# Design Review: A Minibinder Against the DUF1893 Domain-Containing Protein from Entotheonella

Target, DUF1893 domain-containing protein: MNESTLTMLRDGVPIFTSYGNWLHPLFELEDYLAEHPVQPEHLVLQDKIIGKAAALLINRLEFRTVKVGILSRPGEVVLKSHGIDYTYGQIVTWQDTYRKLALNYDRLPEIRKGGHV

Starting minibinder, 65 residues: DKELEKIIKKIKEEAKEIIKLLEEGKATSKEIKKKVEKMEELFEKILKEDPEKAKEVFYEILGMF

Predicted complex (target, then binder):
């Protein structure tokens, strides 16, 4: 049911949702922000998986609050170094990332097609 | 397969370059998106040839992103 990969919330209400893989949800979000003048620093970003690249982009987009499903240690370093408030469900090292993600391989292209909301 | 390993190496090189460009802060989002699209195109080739290997590569790269 809730198969989105990224959601942006205003006061707990989703105002943007993406189902893309890799960094595509953040590119879609960037386009959305360009067309809808909201202030990311006052919004909450939920992302299923944040690694280093995603964290760098999130900072570039000026988000200050992030809720993460799976956060990598390199991603955490970026969030911390830029003063971004974050919570996470799981945190993984580089080696743990391979193991845990490989065990949960249902995130492949079927995830890209799963959400139709 | 020798050709498949070459594609996997290229995907990993693209992923490392994407992170480098983001760290440097000089590349536009359009430039980064193009590299992600190229990486995705290469990934599709692996997916068609060896789906199990594609799963391994996908999760390997996902941990970087």
């Amino acid at each position: 049911m809730n198969e989105s990969t990224l959601t942006m919330l205003r006061d707990g209400v989703p105002i943007f949702t993406s189902y893309g893989n890799w960094l595509h949800p953040l590119f879609e979000l960037e386009d959305y922000l360009a067309e809808h003048p909201v202030q990311p620093e006052h919004l909450v970003l939920q992302d299923k998986i944040i690694g280093k690249a995603a964290a760098l982009l999130i900072n570039r987009l000026e988000f200050r609050t992030v809720k993460v499903g799976i956060l990598s240690r390199p991603g955490e370093v970026v969030l911390k170094s830029h003063g971004i408030d974050y919570t996470y469900g799981q945190i993984v090292t580089w080696q743990d990332t391979y193991r845990k993600l490989a065990l949960n391989y249902d995130r492949l292209p079927e995830i890209r097609k799963g959400g139709h909301v | 397969d020798k050709e498949l390993e070459k594609i996997i190496k290229k995907i990993k090189e693209e992923a490392k370059e994407i992170i480098k460009l983001l760290e440097e802060g000089k590349a536009t989002s359009k430039e980064i998106k193009k590299k992600v699209e190229k990486m995705e195109e290469l990934f599709e080739k692996i997916l068609k040839e060896d789906p199990e290997k594609a799963k391994e590569v996908f999760y390997e790269i996902l941990g970087m992103f």

Every structure and every verdict on binding below comes from computation, not from experiment.

## 1. Gly63 to Arg

Gly63, near the end of the binder's helix 3, made only slight contact with the target's Gly51, Ser72, Thr97 and Leu101. The mutation put a long, charged side chain there.

Under Gly63 to Arg, predicted binding to the target was worse, and the baseline stayed as it was. Arg63 lay against the target's Trp94. A likely reason is that its charge found no acidic partner there.

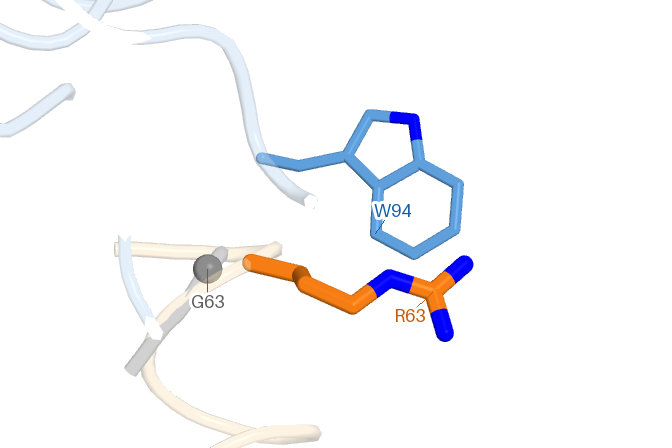
Gly63 to Arg beside the target's Trp94, with the old side chain in gray, the new one in orange, the target's residues in blue, and the old binder laid onto the new pose. Each close-up shows one of several predicted models, with close polar atoms joined by dashes; the text follows the consensus of the predictions, so the two can differ.

## 2. Leu22 to Ile, Lys33 to Asn, Lys55 to Phe, Phe58 to Trp

Leu22 in helix 1 packed on the target's Ala53, Leu56 and Leu57. Lys33 in helix 2 lay on Phe27. In helix 3, Lys55 touched Leu108, while Phe58 covered Asn21, Trp22, Arg107 and Leu108.

Due to these four mutations, the modelled interaction was undermined, and the variant was dropped. Ile22 kept its predecessor's contacts, Asn33 added a hydrogen bond to His24, and Phe55 reached Tyr105, Leu108 and Ile111. Trp58, however, kept only Trp22. That narrower contact may have contributed, but the four changes cannot be separated.

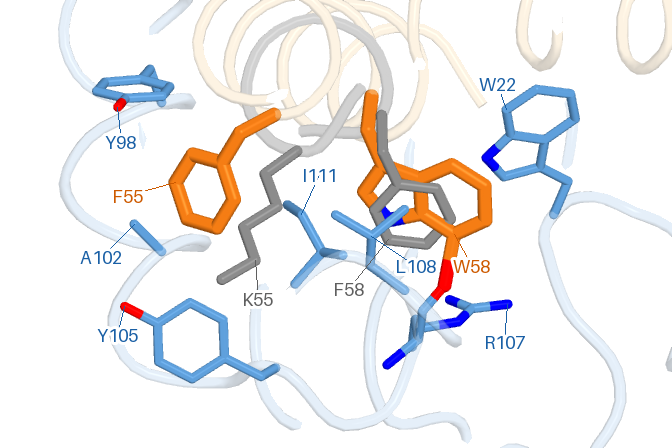
Phe58 to Trp and Lys55 to Phe, near the target's Trp22, Tyr98, Ala102, Tyr105, Arg107, Leu108 and Ile111.

## 3. Leu47 to Phe, Phe65 to Met

Leu47, in helix 2, had no steady contact with the target. Phe65, the binder's last residue, packed on the target's Trp22, Leu23 and Ala53, and its backbone hydrogen-bonded with that of Gly51 and Ala54.

The complex between the target and this double variant was predicted to bind about as tightly as the baseline, which was kept. Phe47 still found no steady partner. Met65 held Trp22 and Ala53 and paired with the backbone of Lys52 and Ala53. Another greasy side chain probably served nearly as well here.

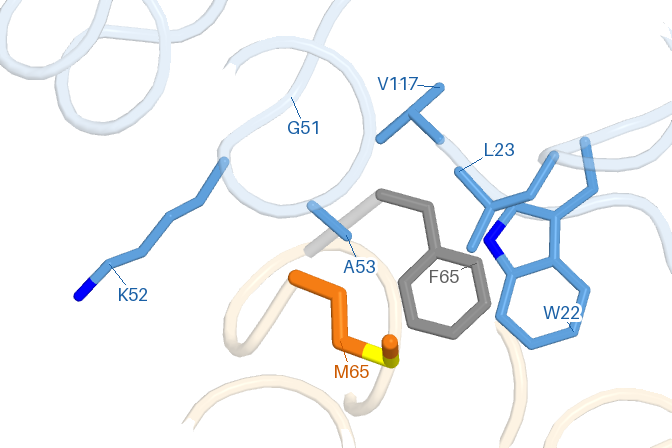
Phe65 to Met, with the target's Trp22, Leu23, Gly51, Lys52, Ala53 and Val117.

## 4. Phe65 to Trp

The same terminal Phe65 was changed again, this time to a larger aromatic residue and on its own. Its starting contacts were those described in the previous section.

Entry — Phe65 to Trp, binder against the target: predicted to be essentially no change from the baseline, which was retained. Trp65 still packed on Trp22, Leu23 and Ala53, with a backbone hydrogen bond to Lys52. The preserved hydrophobic contact probably explains the even result.

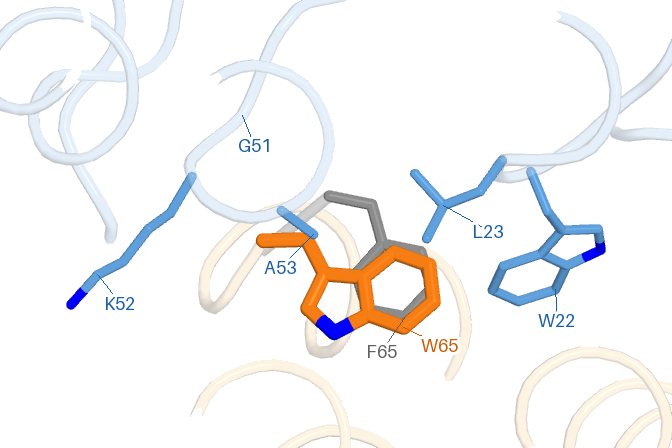
Phe65 to Trp, with the target's Trp22, Leu23, Gly51, Lys52 and Ala53.

## 5. Tyr59 to Lys, Glu60 to Lys

Tyr59, in helix 3, packed on the target's Leu101, Ala102 and Tyr105, and its side chain hydrogen-bonded to the backbone of Tyr105, Asp106 and Arg107. Its neighbor Glu60 only brushed Tyr98.

Under Tyr59 to Lys with Glu60 to Lys, predicted binding was worse, so the baseline did not change. Lys59 packed on Tyr98 and Ala102, and Lys60 also packed on Tyr98. Repulsion between two adjacent positive charges may have played a part, though the pair was not split.

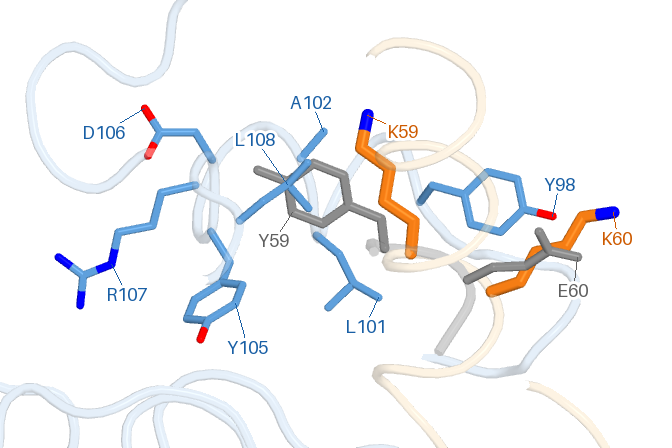
Tyr59 to Lys and Glu60 to Lys, near the target's Tyr98, Leu101, Ala102, Tyr105, Asp106, Arg107 and Leu108.

## 6. Lys55 to Glu, Phe58 to Met

Both residues sit in helix 3. Lys55 packed on the target's Leu108. Phe58 packed on Asn21, Trp22, Arg107 and Leu108.

Due to this pair of mutations, the modelled interaction was largely undisturbed, and the baseline carried on. Glu55 formed a salt bridge with Arg112, and Met58 packed on Trp22, Leu108 and Ile111. Tyr59 lost its contacts with Tyr105 and Asp106. The new charge pairing may have offset such losses.

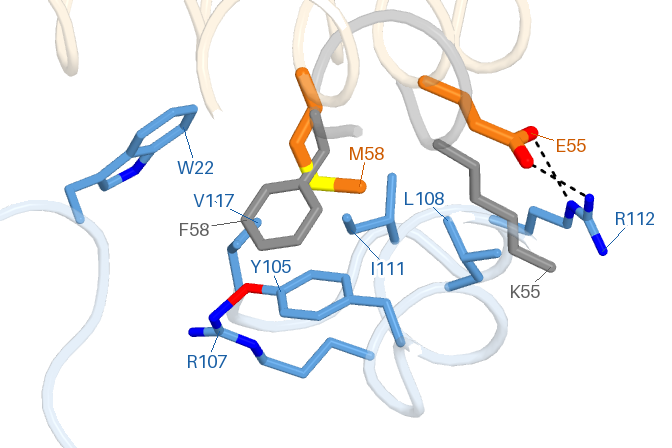
Phe58 to Met and Lys55 to Glu, near the target's Trp22, Tyr105, Arg107, Leu108, Ile111, Arg112 and Val117.

## 7. Ile18 to Leu, Glu23 to Ala

Both residues belong to helix 1. Ile18 made slight contact with the target's Leu23. Glu23 packed on Lys52 and formed a salt bridge with it.

The complex between the target and this variant was predicted to bind far less tightly than the baseline, which remained in place. The model gave no reliable placement, so no new contacts can be described. Alanine cannot form the salt bridge to Lys52, a plausible part of the loss, but the two mutations were not tested apart.

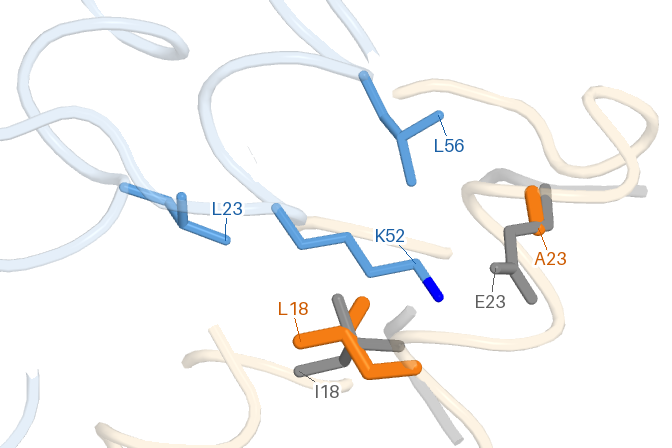
Glu23 to Ala and Ile18 to Leu, near the target's Leu23, Lys52 and Leu56.

## 8. Ile18 to Val, Leu47 to Val, Glu60 to Gln, Ile61 to Tyr

Ile18 in helix 1 lightly touched the target's Leu23, and Leu47 in helix 2 had no steady contact. In helix 3, Glu60 grazed Tyr98, and Ile61 packed on Trp22.

Entry — these four mutations, binder against the target: predicted to be about level with the baseline, which was kept. Val18 had no steady contact, Val47 packed on Ile111, Gln60 grazed Trp94, and Tyr61 moved from Trp22 to Trp94. One aromatic contact replacing another may account for part of the balance.

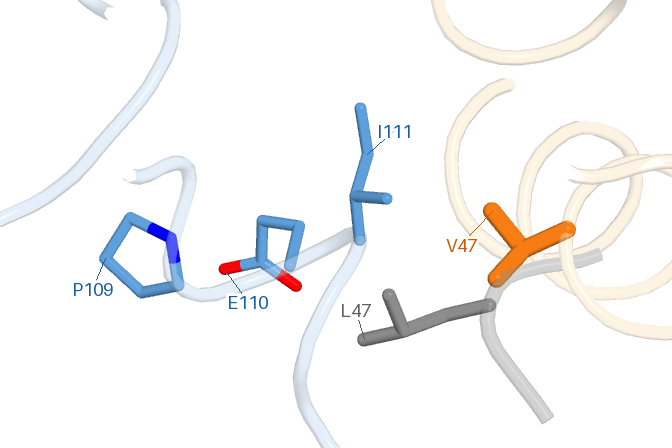
Leu47 to Val, near the target's Pro109, Glu110 and Ile111.

## 9. Gly63 to Lys

Gly63 was changed again, now to lysine. As before, the glycine only skimmed Gly51, Ser72, Thr97 and Leu101 of the target.

Under Gly63 to Lys, predicted binding was worse, and the variant was set aside. Lys63 packed on Trp94, as the arginine had. Again, a positive charge without an acidic partner in contact is the likeliest explanation.

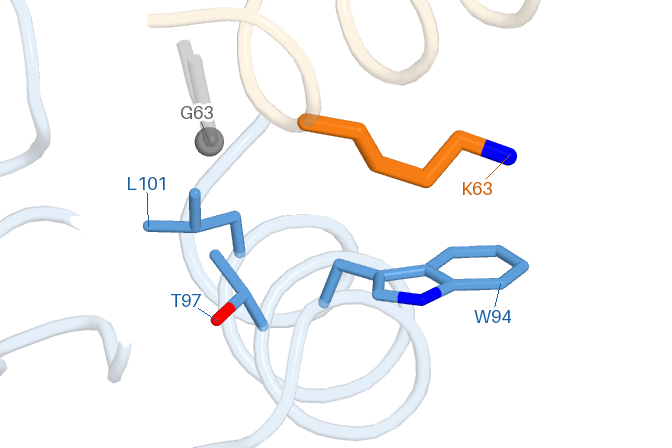
Gly63 to Lys, near the target's Trp94, Thr97 and Leu101.

## 10. Ser29 to Ile, Tyr59 to Lys

Ser29, at the start of helix 2, hydrogen-bonded to the target's Glu30. Tyr59 still had its packing on Leu101, Ala102 and Tyr105 and its hydrogen bonds to the backbone of residues 105 to 107.

Due to Ser29 to Ile and Tyr59 to Lys, the modelled interaction was reinforced, and this variant became the baseline. The pose shifted. Ile29 packed on Phe27, Glu30, Leu57 and Leu61, while Lys59 kept only Tyr98. The binder's Lys30 gained salt bridges with Glu30 and Asp31. Hydrophobic burial by Ile29 probably helped, but the pair was not separated.

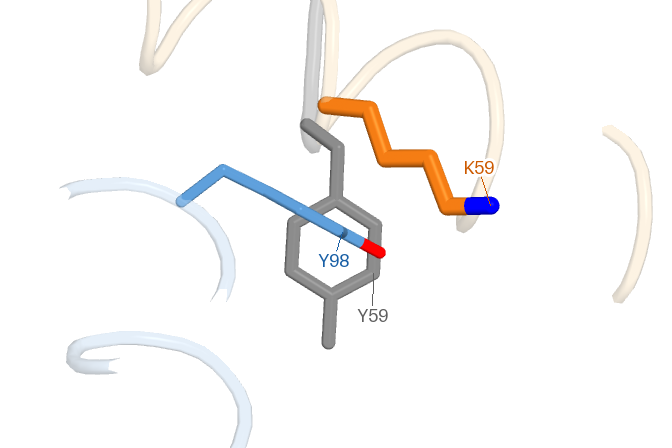
Tyr59 to Lys beside the target's Tyr98, with the old binder laid onto the new pose.

## 11. Glu37 to Tyr, Glu40 to Phe, Leu47 to Lys, Ala54 to Trp

In helix 2 of the new baseline, Glu37 packed on and formed a salt bridge with the target's Lys113, Glu40 packed on Trp22 and His24 with a hydrogen bond to His24, and Leu47 packed on Leu108. Ala54, in helix 3, had no steady contact.

The complex between the target and this variant was predicted to bind less tightly than the baseline, which stood. Tyr37 packed on His24 and Phe27 and hydrogen-bonded to His24. Phe40 kept only Trp22, and neither Lys47 nor Trp54 found a steady contact. Losing the salt bridge to Lys113 may have mattered, but the cause cannot be isolated.

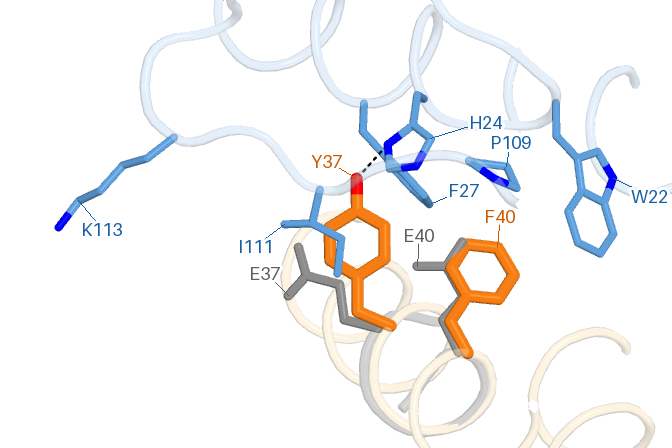
Glu40 to Phe and Glu37 to Tyr, near the target's Trp22, His24, Phe27, Pro109, Ile111 and Lys113.

## 12. Val36 to Thr, Glu44 to Asp

Val36, in the middle of helix 2, packed on the target's Trp22 and Phe27. Glu44, two turns further along, packed on Arg112.

Entry — Val36 to Thr with Glu44 to Asp, binder against the target: a predicted regression from the baseline, which was kept. The pose shifted. Thr36 retained Phe27 but lost Trp22, Asp44 formed a salt bridge with Arg112, and Lys30 lost both of its salt bridges. Threonine's polarity suits this aromatic patch less well, a probable factor in the paired result.

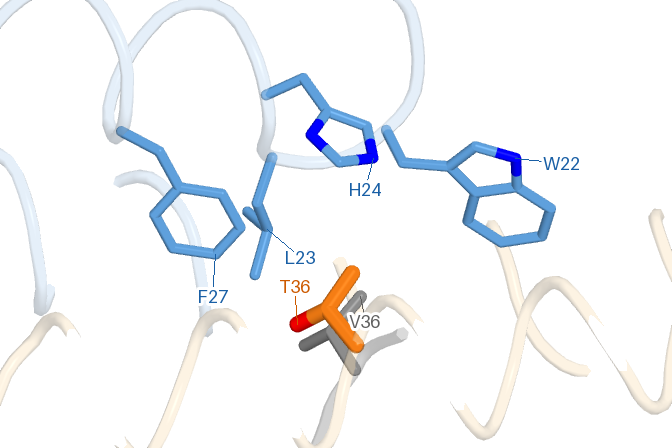
Val36 to Thr, near the target's Trp22, Leu23, His24 and Phe27.

## 13. Leu62 to Met

Leu62, in helix 3, packed on the target's Tyr98. This mutation was made alone.

Under Leu62 to Met, predicted binding was better, and the variant became the baseline. The pose shifted, and Met62 packed on both Trp22 and Tyr98. Methionine's longer hydrophobic side chain probably allowed the wider aromatic contact.

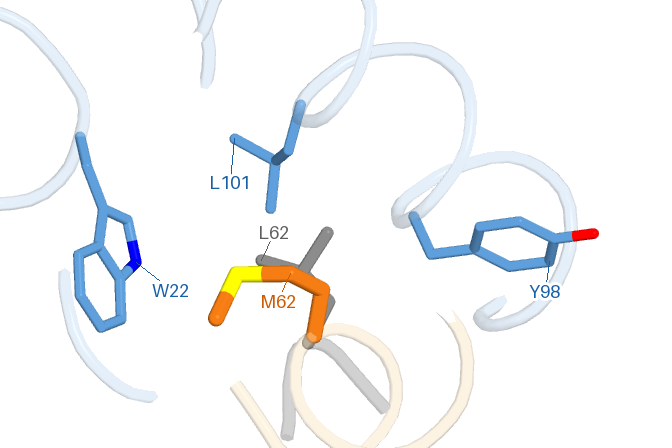
Leu62 to Met, near the target's Trp22, Tyr98 and Leu101.

## 14. Glu44 to Met

In the updated baseline, Glu44 in helix 2 formed a salt bridge with the target's Arg107.

Due to Glu44 to Met, the modelled interaction was essentially undisturbed, and the baseline was retained. Met44 packed on Pro109 instead. A hydrophobic contact seems to have roughly replaced the charged one.

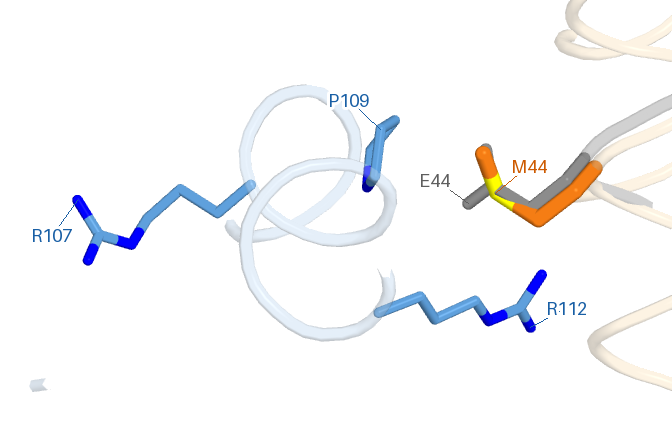
Glu44 to Met, near the target's Arg107, Pro109 and Arg112.

## 15. Ala27 to Lys, Glu37 to Leu, Leu47 to Lys, Gly63 to Arg

Ala27, in the loop before helix 2, used its backbone to hydrogen-bond to the target's Arg60. In helix 2, Glu37 grazed His24, and Leu47 grazed Arg107 and Ile111. Gly63, in helix 3, lightly touched Trp94 and Tyr98.

The complex between the target and this variant was predicted to bind more tightly than the baseline, and it took over that role. The pose shifted. Lys27 kept the backbone bond, and Leu37 and Lys47 made only slight contacts. Arg63 packed on Trp94 and Asp96 and formed a salt bridge with Asp96. That opposite-charge pairing is the clearest gain, though credit cannot be assigned within the group.

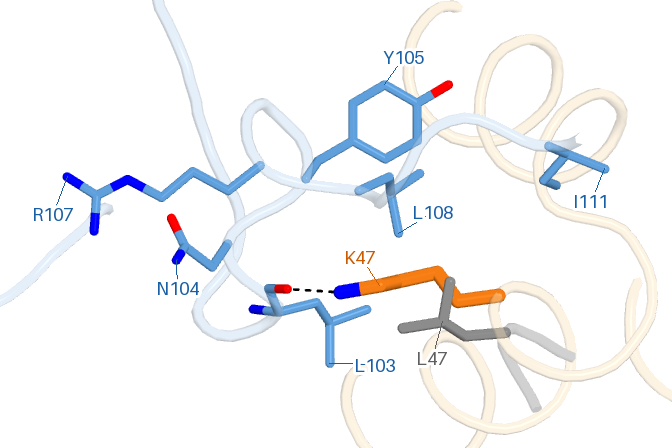
Leu47 to Lys, near the target's Leu103, Asn104, Tyr105, Arg107, Leu108 and Ile111.

## 16. Gly25 to Gln, Lys26 to Asp, Val36 to Gly, Phe58 to Asp

Gly25, in the first loop, skimmed the target's Arg60, and neighboring Lys26 had no steady contact. Val36 packed on Trp22 and Phe27. Phe58 now packed on Arg99, Lys100, Leu101 and Tyr105.

Entry — these four mutations, binder against the target: a large predicted regression from the baseline, which was kept. No trustworthy pose emerged. Removing two hydrophobic side chains from the interface is a likely contributor, though the mutations were not tested separately.

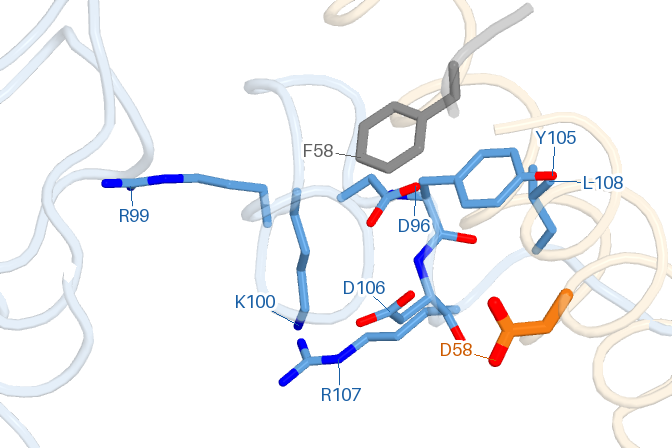
Phe58 to Asp, near the target's Asp96, Arg99, Lys100, Tyr105, Asp106, Arg107 and Leu108, with the variant laid onto the earlier design's pose.

## 17. Glu44 to Met

Glu44 was tested again in the current baseline, where it no longer had a steady contact with the target.

Under Glu44 to Met, predicted binding was about unaffected, and the baseline stayed. Met44 packed on Tyr105. The added hydrophobic contact apparently brought little net benefit.

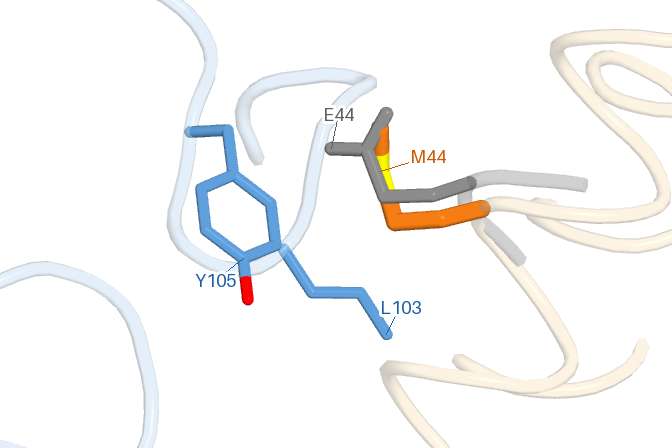
Glu44 to Met, near the target's Leu103 and Tyr105.

## 18. Phe65 to Met

Phe65 now packed on the target's Trp22 and Ala53. Its backbone hydrogen-bonded with the backbone of Lys52 and Ala53, and also to Gln95.

Due to Phe65 to Met, the modelled interaction was undermined, and phenylalanine was kept. Met65 preserved the packing and the bonds to Lys52 and Ala53 but lost the one to Gln95. That lost hydrogen bond, absent from the original baseline, may explain why methionine now fared worse.

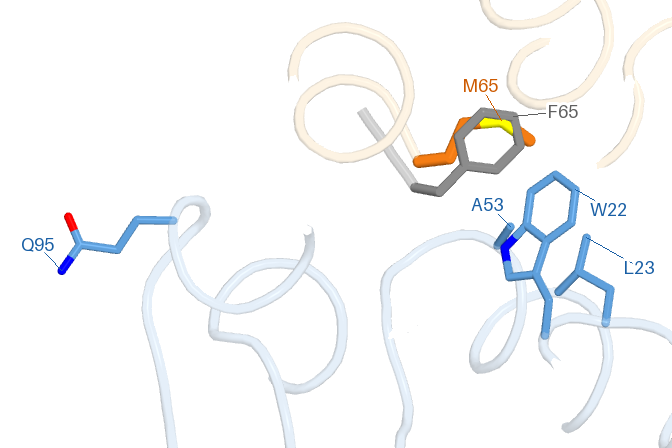
Phe65 to Met, near the target's Trp22, Leu23, Ala53 and Gln95.

## 19. Leu21 to Ile, Leu22 to Lys, Arg63 to Met, Met64 to Thr

In helix 1, Leu21 grazed the target's Arg60, and Leu22 packed on Ala53, Leu56 and Leu57. In helix 3, Arg63 held its salt bridge with Asp96 and its packing on Trp94, while Met64 lightly touched Lys52.

The complex between the target and this variant was predicted to bind far less tightly than the baseline, which was not replaced. The model could not place the binder reliably. Putting a charged lysine in Leu22's hydrophobic site is a plausible cause, as is losing Arg63's salt bridge; the group does not distinguish them.

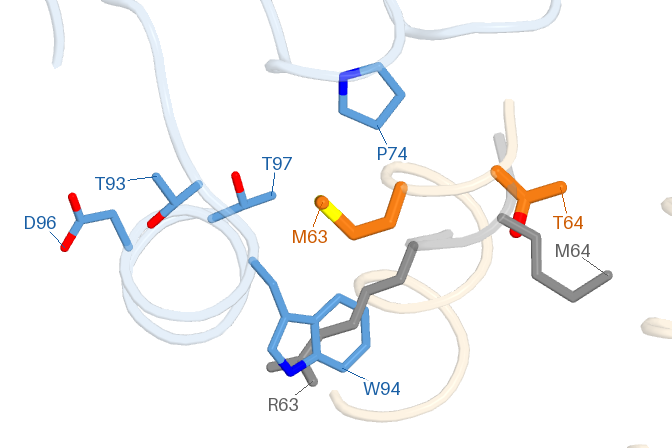
Arg63 to Met and Met64 to Thr, near the target's Pro74, Thr93, Trp94, Asp96 and Thr97.

## The final design

The best design was the variant carrying Ala27 to Lys, Glu37 to Leu, Leu47 to Lys and Gly63 to Arg on top of Ser29 to Ile, Tyr59 to Lys and Leu62 to Met. It was predicted to bind far better than the starting minibinder.

Final minibinder: DKELEKIIKKIKEEAKEIIKLLEEGKKTIKEIKKKVLKMEELFEKIKKEDPEKAKEVFKEIMRMF

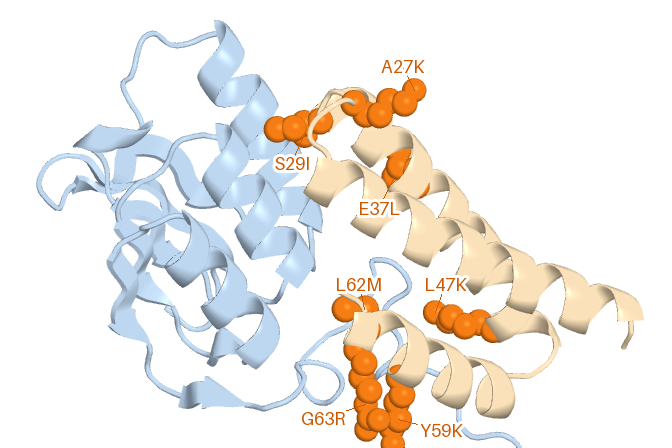
The whole final complex, with the target in pale blue, the binder in pale orange, and the side chains that differ from the start shown as orange spheres.

## What this target wants from a binder

The predictions favor a hydrophobic core edged with matched charges. Leu22 fits the target's Ala53, Leu56 and Leu57, and Ile29 covers Phe27, Leu57 and Leu61. Val36 should probably stay hydrophobic, since both variants that changed it fared worse, though always alongside other mutations. Met62 has the firmest support: it was tested alone and improved the prediction.

At position 58, keep a hydrophobic side chain. Methionine was tolerated in a pair, while aspartate appeared in a group that failed badly. At position 65, phenylalanine is the safest choice; tryptophan matched it early on, but methionine lost ground in the later pose.

Charges should meet opposite charges. Glu23 faces Lys52, Lys30 faces Glu30 and Asp31, and Arg63 faces Asp96. Position 63 shows how much the pose matters: arginine and lysine were unfavorable while they met only Trp94, yet arginine belonged to an improved group once it reached Asp96. Position 44 is more forgiving, with glutamate and methionine nearly equivalent.

Avoid placing charge in the hydrophobic sites, removing Glu23's acid, or crowding lysines at positions 59 and 60. These cautions rest on grouped mutations, so single changes would be the best next test.